# Nanobody mutations against the epsilon subunit of acetyl-CoA decarbonylase/synthase

The target is the epsilon subunit of the archaeal acetyl-CoA decarbonylase/synthase complex, or possibly one domain of it. Its binding site is mostly helical, with aromatic and aliphatic side chains bordered by polar loops.

Target sequence: MATDPWQRAEIPGPVKASVITKSDVVVALLKKAKRPILVVGHEAAKMDIGGEKLIDYIIRLAKAKNIPVVATAHTIKEFVDRGYTPAAWMPAVDIGQRLLDPEWKGLDGQGQYDLALFVGMPYYMEWVILASLKHYALNTKTISLDRYFQPHATWSFPNLSVDEYRKRLKEVLEKLGGE

Starting nanobody (VHH): QVQLQESGGGLVQAGGSLRLSCAASGSTSSIIFMGWYRQAPGKEREFVAGIDSSGDTLYADSVKGRFTISRDNAKNTVYLQMNSLKPEDTAVYYCAVFVVSRVGSGSKRVKLSFYWGQGTQVTVSS

Here is the predicted structure of the unmutated complex.
Amino acid sequence: MATDPWQRAEIPGPVKASVITKSDVVVALLKKAKRPILVVGHEAAKMDIGGEKLIDYIIRLAKAKNIPVVATAHTIKEFVDRGYTPAAWMPAVDIGQRLLDPEWKGLDGQGQYDLALFVGMPYYMEWVILASLKHYALNTKTISLDRYFQPHATWSFPNLSVDEYRKRLKEVLEKLGGE
Amino acid sequence: QVQLQESGGGLVQAGGSLRLSCAASGSTSSIIFMGWYRQAPGKEREFVAGIDSSGDTLYADSVKGRFTISRDNAKNTVYLQMNSLKPEDTAVYYCAVFVVSRVGSGSKRVKLSFYWGQGTQVTVSS
């Protein structure tokens, strides 16, 4: 039976994200990446992770590996208020579109990114962008750093309690030498 | 370009069922996600359920176990089966699609687009 046209553009196979069971995986991926980028959604801007703010951990992560940050939605103010200037700000669909473009020269003109990390987007938006990247951005690996499993990333945390999530992020920072 | 048409809304008593349909037309070969959002009076539009081109589904916590999303690829149509309806499910329900399409002659560049339907009213009386 012939399938309709949109099945032909479907996400490759049933392969789901590798589950990040140890912070060492994130550290290793960041150390191997030649051109990492960190995409931050509006939910991260004010998220409390057990008395601490997620955005503070994000800033520390970005500084530890000199990762350019793209602030999406209305997150730019939260970064600037903390004395940190993202490399860019744009809607989530816009940065998703740029990551999908093999001819995009990056934020700095040096070419496309080989590792894209995502944190703080609404779950369904991140899911769809990751699915698009899985299908069309074959040279870019992705990490979801959210506390809910994202099956279309290359790697994702499993579902984590807030306390476990904070511990995992803290371990990543400590192992990168940015704590 | 994609056009969406929702249908199947209406008035139903609490505990009842409705089935919404969303038919997509136009440049449908590039749809990678179809979903349902809803907007109650005085509230912001919120996600309800979605299904991707591989058949993987996603549900808002408020509807898990009561709503089921499915698709008919031959008709480019997505369905939302709504069971055990509650008054708080009252809203205008919007179909939405996320599309990845190629742009530019001789290029592998793609464009991401999000398209909305006109909405269909669901009213659940107590």

Every structure and every verdict on binding here comes from computation, not experiment. Residues are numbered sequentially along each chain, not by an antibody scheme.

Initially, the binder's CDR1, CDR2 and framework gather around target Tyr123, Tyr124, Trp127 and Val128, while CDR3 reaches target Val93, Gln97, Leu100 and Tyr136. Each candidate is made from and compared with the reference, the best design so far. Mutations always refer to the binder.

## Leu112→Ile

Leu112→Ile in CDR3 gives a predicted loss. Leucine rests against target Val93, Gly96, Gln97 and Leu100, and its backbone hydrogen-bonds to Gln97. With isoleucine, the binder cannot be placed reliably. Both residues are hydrophobic and equal in size, so branching nearer the backbone may be what fits poorly against this helix.

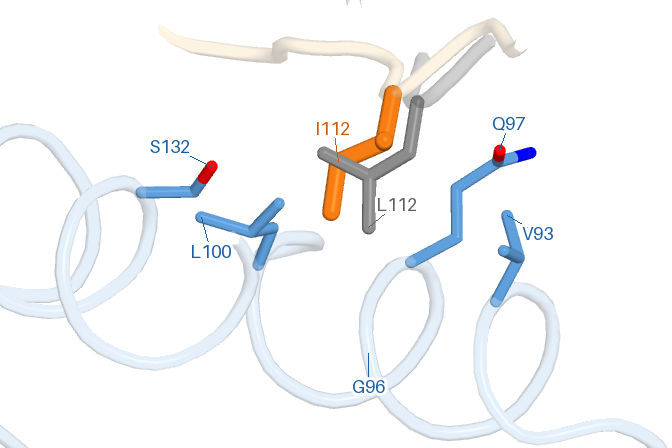
Leu112→Ile beside target Val93, Gly96, Gln97 and Leu100, with the old side chain gray, the new one orange and target residues blue. In every panel, a dashed line is a polar contact in that particular model; a bond that most other predictions lack is treated as absent in the text.

## Ser54→Glu, Val100→Gln and Leu112→Tyr

Together, Ser54→Glu, Val100→Gln and Leu112→Tyr bring a large predicted loss. Ser54 in CDR2 has no stable contact, but Val100 in CDR3 lies against target Tyr136, and Leu112 against the Gln97 helix. The candidate has no dependable binding geometry. A polar amide or a bulky ring could disturb those CDR3 contacts, though the effects cannot be separated.

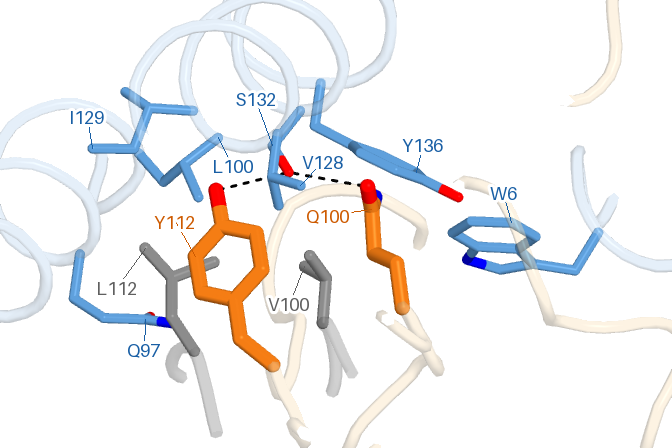
Leu112→Tyr and Val100→Gln, with target residues including Gln97, Leu100 and Tyr136.

## Ser54→Asp

Ser54→Asp yields a predicted gain and becomes the reference. Where serine has no lasting partner, aspartate forms a salt bridge with target Lys134. Binder Asp52 also gains a hydrogen bond to target Trp127, and Asp56 settles against that ring, although Leu112 loses its packing on target Gln97 and Leu100. The short acidic side chain probably helps secure CDR2 at this basic edge.

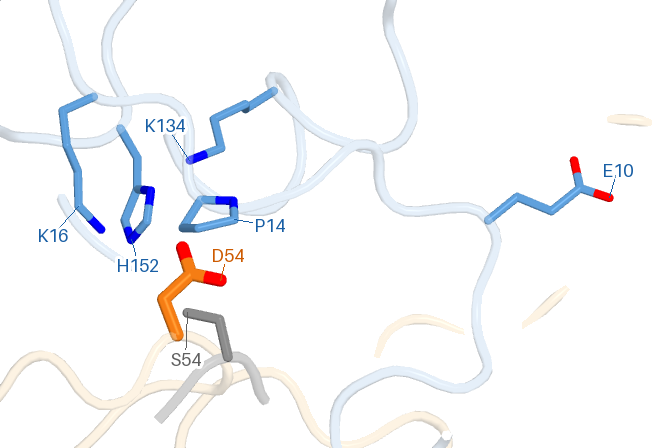
Ser54→Asp near target Lys16, Lys134 and His152.

## Ile32→Pro

A large predicted loss follows Ile32→Pro in CDR1. Isoleucine leans on target Ser132, whereas the proline candidate finds no well-defined position. Proline restricts the backbone and lacks an amide hydrogen, so it may distort the loop next to binder Phe33, another contact residue.

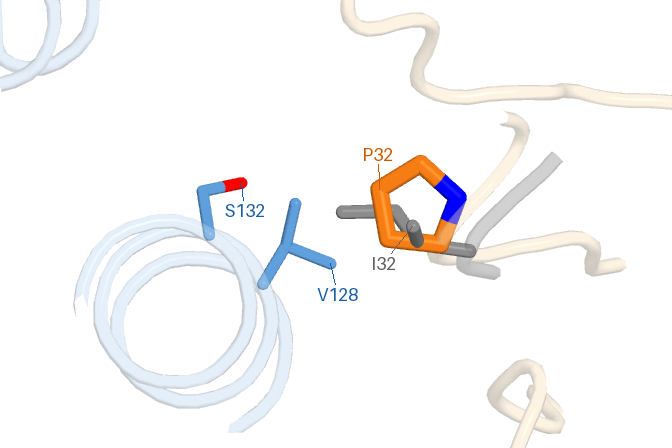
Ile32→Pro near target Val128 and Ser132.

## Phe33→Met, Ile51→Phe and Phe98→Leu

The combination of Phe33→Met, Ile51→Phe and Phe98→Leu produces a predicted loss. Positions 33 (CDR1) and 98 (CDR3) still meet target Val128 but give up Trp127 and Met125, respectively. Position 51 in CDR2, previously without a steady contact, only grazes Trp127. The binder shifts, and Asp52 loses its hydrogen bond to that tryptophan. The original rings may cover this hydrophobic surface better than their replacements.

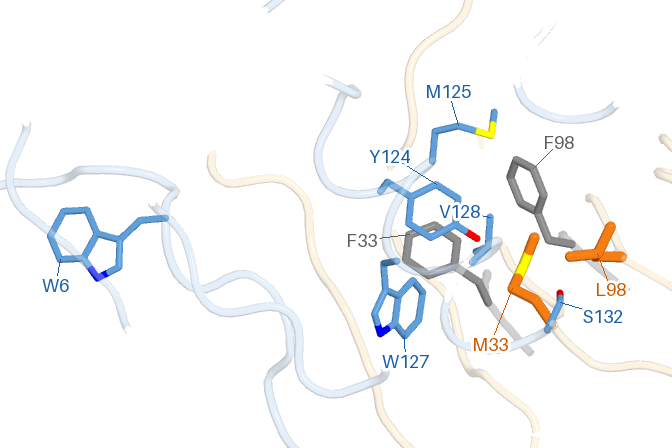
Phe33→Met and Phe98→Leu among target residues including Met125, Trp127 and Val128.

## Ile31→Gly, Ile32→Ser and Asp56→Pro

Combining Ile31→Gly, Ile32→Ser and Asp56→Pro causes a large predicted loss. In CDR1, Ile31 had touched target Trp6 and Ile32 target Ser132. In CDR2, Asp56 had formed a salt bridge with target Lys16 and touched Trp127. None of the replacements keeps a stable contact, and the binder moves. Lost hydrophobic bulk and a constrained CDR2 backbone are both plausible causes.

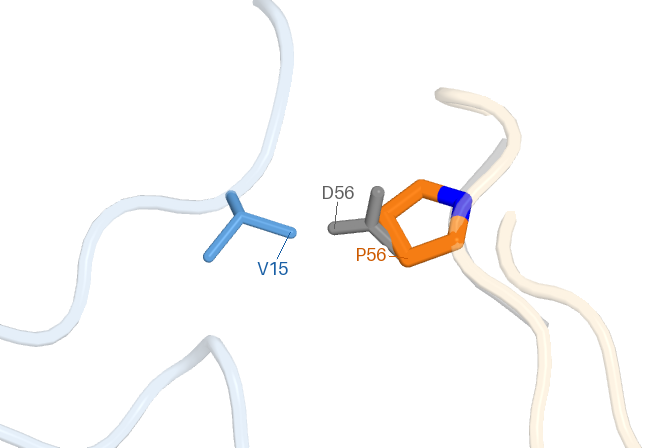
Asp56→Pro near target Val15, with the old binder superimposed on the new pose.

## Ile32→Leu, Phe33→Leu and Val110→Leu

Ile32→Leu, Phe33→Leu and Val110→Leu amount to a predicted loss. Leu32 still meets target Ser132, while Leu33 keeps Val128 but loses Trp127. In CDR3, Leu110 retains valine's contacts with target Leu100 and Tyr136 but not its backbone hydrogen bond to Gln97, and the pose shifts. The result again hints that position 33 benefits from a ring, without isolating it.

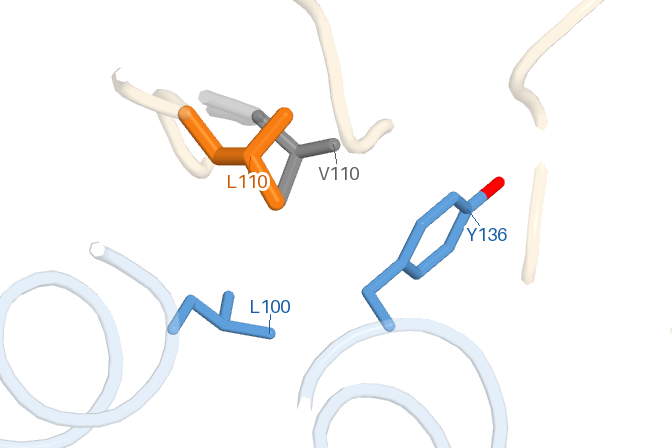
Val110→Leu beside target Leu100 and Tyr136.

## Phe98→Met

On its own, Phe98→Met incurs a large predicted loss. Phenylalanine spans target Met125 and Val128, whereas methionine holds only Val128. Elsewhere, binder Asp56 leaves target Trp127 and Leu112 regains target Leu100. Hydrophobicity alone seems insufficient here, as a flexible chain may not reproduce the broad, rigid face of a ring.

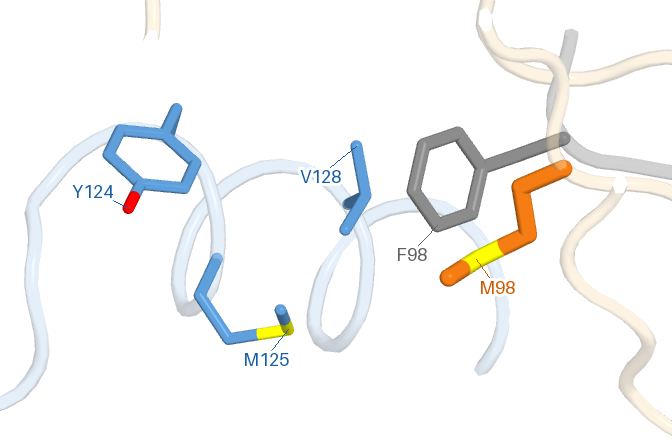
Phe98→Met beside target Tyr124, Met125 and Val128.

## Ile32→Leu, Asp56→Ser and Leu58→Gln

The candidate with Ile32→Leu, Asp56→Ser and Leu58→Gln shows a predicted loss. Leu32 preserves the contact with target Ser132. Ser56 trades the salt bridge with target Lys16 for a hydrogen bond and leaves Trp127. In CDR2, Gln58 keeps target Tyr123 and Trp127 but loses Tyr124, and the binder shifts. A polar amide may suit these aromatics less than leucine, though any of the mutations could contribute.

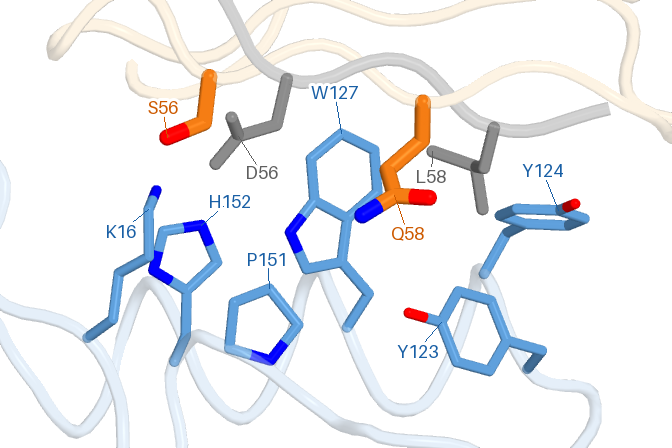
Leu58→Gln and Asp56→Ser, with target residues including Lys16, Tyr123, Tyr124 and Trp127.

## Asp56→Tyr

Asp56→Tyr makes no appreciable predicted difference and is not kept. Tyrosine gives up the salt bridge with target Lys16 and spreads across Ile11, Pro12, Gly13, Trp127, Pro151 and His152. The pose shifts, and binder Phe98 loses target Met125. The added packing may simply offset what is lost, so a broader footprint need not mean a better design.

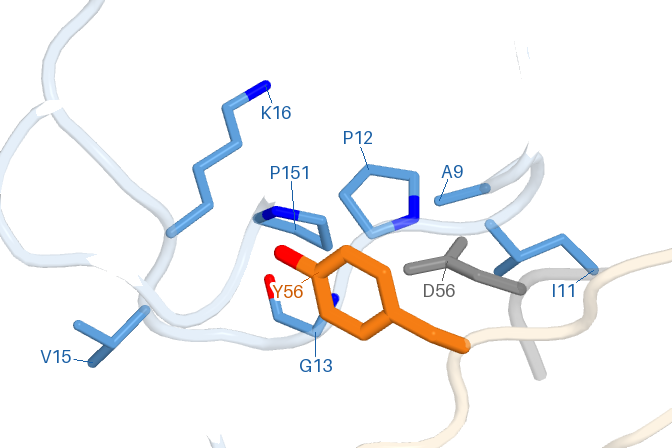
Asp56→Tyr near target Ile11, Pro12, Gly13, Lys16 and Pro151.

## Ser29→Ala, Asp54→Leu and Phe98→Ser

With Ser29→Ala, Asp54→Leu and Phe98→Ser, the predicted loss is large, and no reliable complex emerges. Ser29 in CDR1 only brushes target Pro5 and Trp6. The likelier causes are removal of the charge that pairs with target Lys134 and of the ring that covers Met125 and Val128.

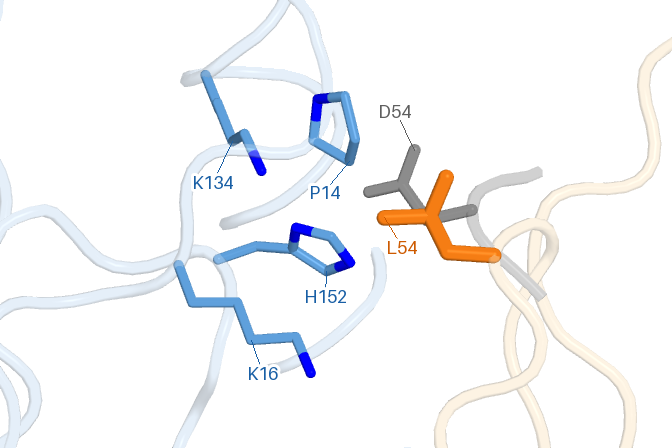
Asp54→Leu near target Lys16, Lys134 and His152.

## Asp56→Gly

Asp56→Gly delivers a predicted gain and is carried forward. The salt bridge with target Lys16 disappears, and glycine makes only glancing contact with Glu10, Pro12 and Trp127, while binder Asp54 gains contact with target His152. These contacts do not fully explain the result. Glycine's small size and backbone freedom may let CDR2 sit more comfortably against the target loop.

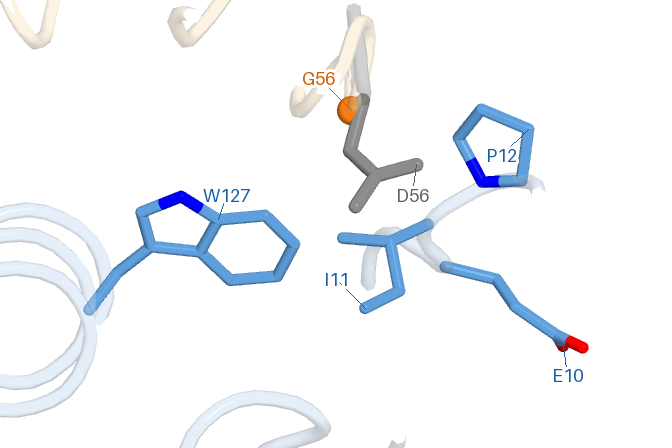
Asp56→Gly near target Glu10, Ile11, Pro12 and Trp127, with the old binder superimposed on the new pose.

## Phe98→Tyr

Predicted binding is essentially unchanged by Phe98→Tyr, so phenylalanine stays. Tyrosine covers target Met125 and Val128 just as phenylalanine does. The hydroxyl appears tolerated but brings no evident benefit, consistent with the ring being the important feature.

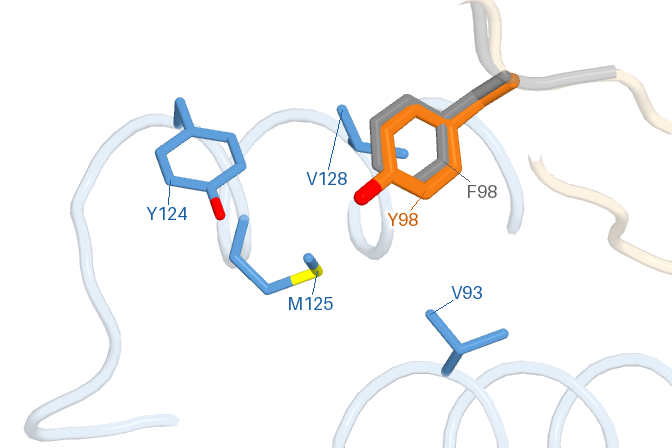
Phe98→Tyr beside target Val93, Tyr124, Met125 and Val128.

## Ser107→Pro, Val110→Tyr and Phe114→Tyr

Ser107→Pro, Val110→Tyr and Phe114→Tyr, all in CDR3, give a predicted gain and enter the reference together. Position 110 moves from target Leu100 to Tyr136, pairing aromatic side chains. Tyr114 reaches target Val93, where phenylalanine had no steady contact, and binder Phe98 adds target Tyr124. Neither serine nor proline at 107 engages the target, though proline may stiffen the loop. Credit cannot be assigned to any single mutation.

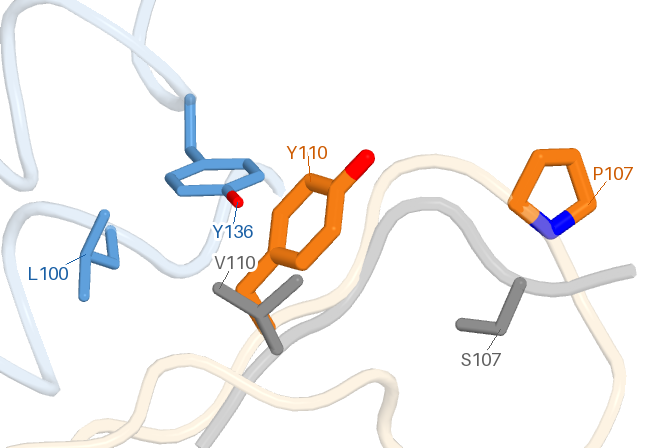
Val110→Tyr and Ser107→Pro, with target Leu100 and Tyr136.

## Gly56→Arg

Gly56→Arg results in a predicted loss. Glycine only skims the surface, whereas arginine hydrogen-bonds to the backbone of target Val15 and lies against Trp127, Pro151 and His152. It also brings a positive charge close to target Lys134. Repulsion there may outweigh the added contacts, including new backbone hydrogen bonds from binder Tyr110 and Leu112 to target Gln97.

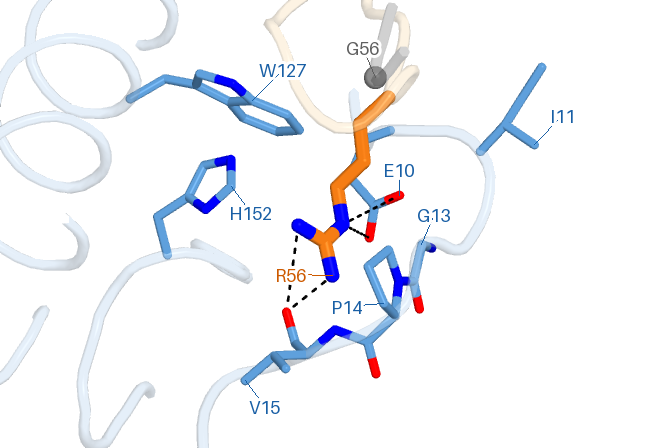
Gly56→Arg among target residues including Val15, Trp127 and His152.

## Leu58→Pro, Lys108→Arg and Lys111→Arg

Leu58→Pro, Lys108→Arg and Lys111→Arg leave the prediction about level and are not adopted. Pro58 retains leucine's contacts with target Tyr123 and Trp127. In CDR3, Arg108 remains peripheral, brushing target Leu138 as well as Leu100 and Pro102, and Arg111 meets target Gln97 as lysine does. Keeping position 58 nonpolar and the others basic probably explains the tolerance.

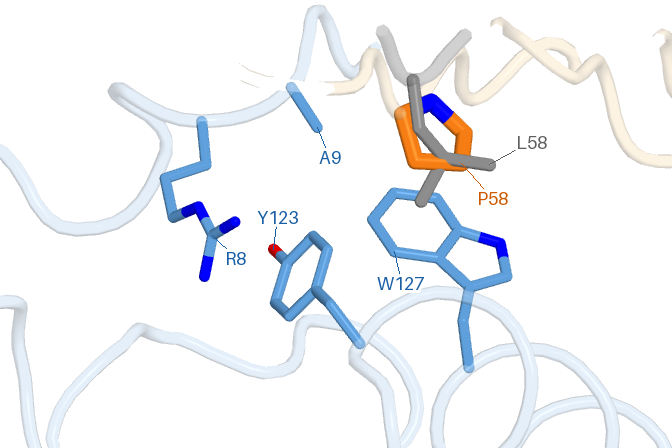
Leu58→Pro near target Arg8, Ala9, Tyr123 and Trp127.

## Asp54→Leu, Val100→Ile and Tyr110→Asp

Asp54→Leu, Val100→Ile and Tyr110→Asp lead to a large predicted loss. In the current reference, Asp54 hydrogen-bonds to target His135, while Val100 and Tyr110 both rest on target Tyr136. The candidate's placement is too uncertain to assign new contacts. Leucine cannot supply that side-chain hydrogen bond, and aspartate is a poor substitute for a ring, so both may contribute.

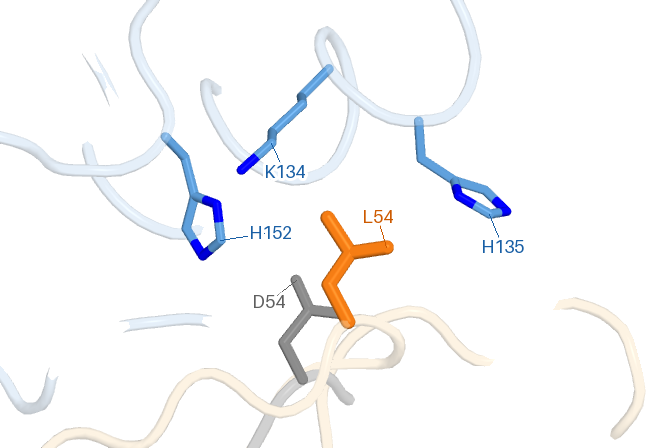
Asp54→Leu near target Lys134, His135 and His152.

## The resulting design

The best design carries Ser54→Asp, Asp56→Gly, Ser107→Pro, Val110→Tyr and Phe114→Tyr. It shows a large predicted gain over the starting nanobody, and its interface is modelled with confidence.

Final sequence: QVQLQESGGGLVQAGGSLRLSCAASGSTSSIIFMGWYRQAPGKEREFVAGIDSDGGTLYADSVKGRFTISRDNAKNTVYLQMNSLKPEDTAVYYCAVFVVSRVGSGPKRYKLSYYWGQGTQVTVSS

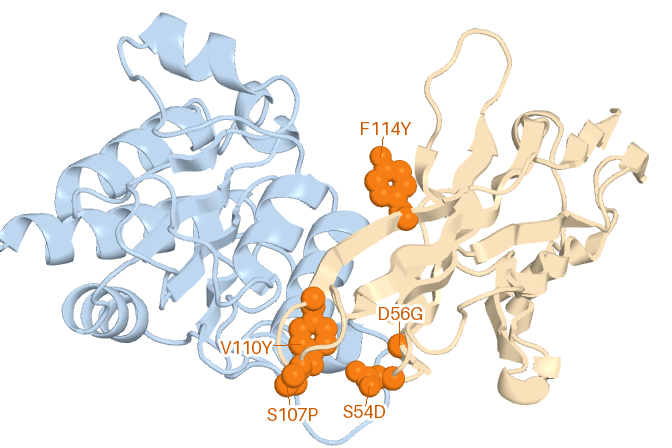
The final complex, with the target pale blue, the binder pale orange and side chains that differ from the start shown as orange spheres.

## What the predictions favor at this site

The predictions favor aromatic coverage of the target surface from Tyr123 to Val128. Binder position 98 is the clearest case, with phenylalanine or tyrosine preferred to methionine. Phe33, framework Tyr37 and Phe47, and a nonpolar residue at 58 complete this patch, although the evidence at 33 and 58 comes from combined mutations and the framework pair is untested.

In CDR2, they favor aspartate at 54, near target Lys134 and His135, and glycine at 56. Binder Asp52 hydrogen-bonds to target Trp127 and His152, and the backbone of Thr57 pairs with that of target Glu10.

In CDR3, the favored arrangement places Leu112 and Tyr114 against the target helix bearing Val93, and Val100 and Tyr110 against target Tyr136. Binder Arg109 forms salt bridges with target Asp101 and Glu103.

The predictions argue against proline at 32, arginine at 56, isoleucine at 112 and loss of the ring at 98. Leucine at 54 is also suspect, though it appears only alongside other mutations. Overall, suitable shape and charge seem to matter more to predicted binding than simply touching more of the target.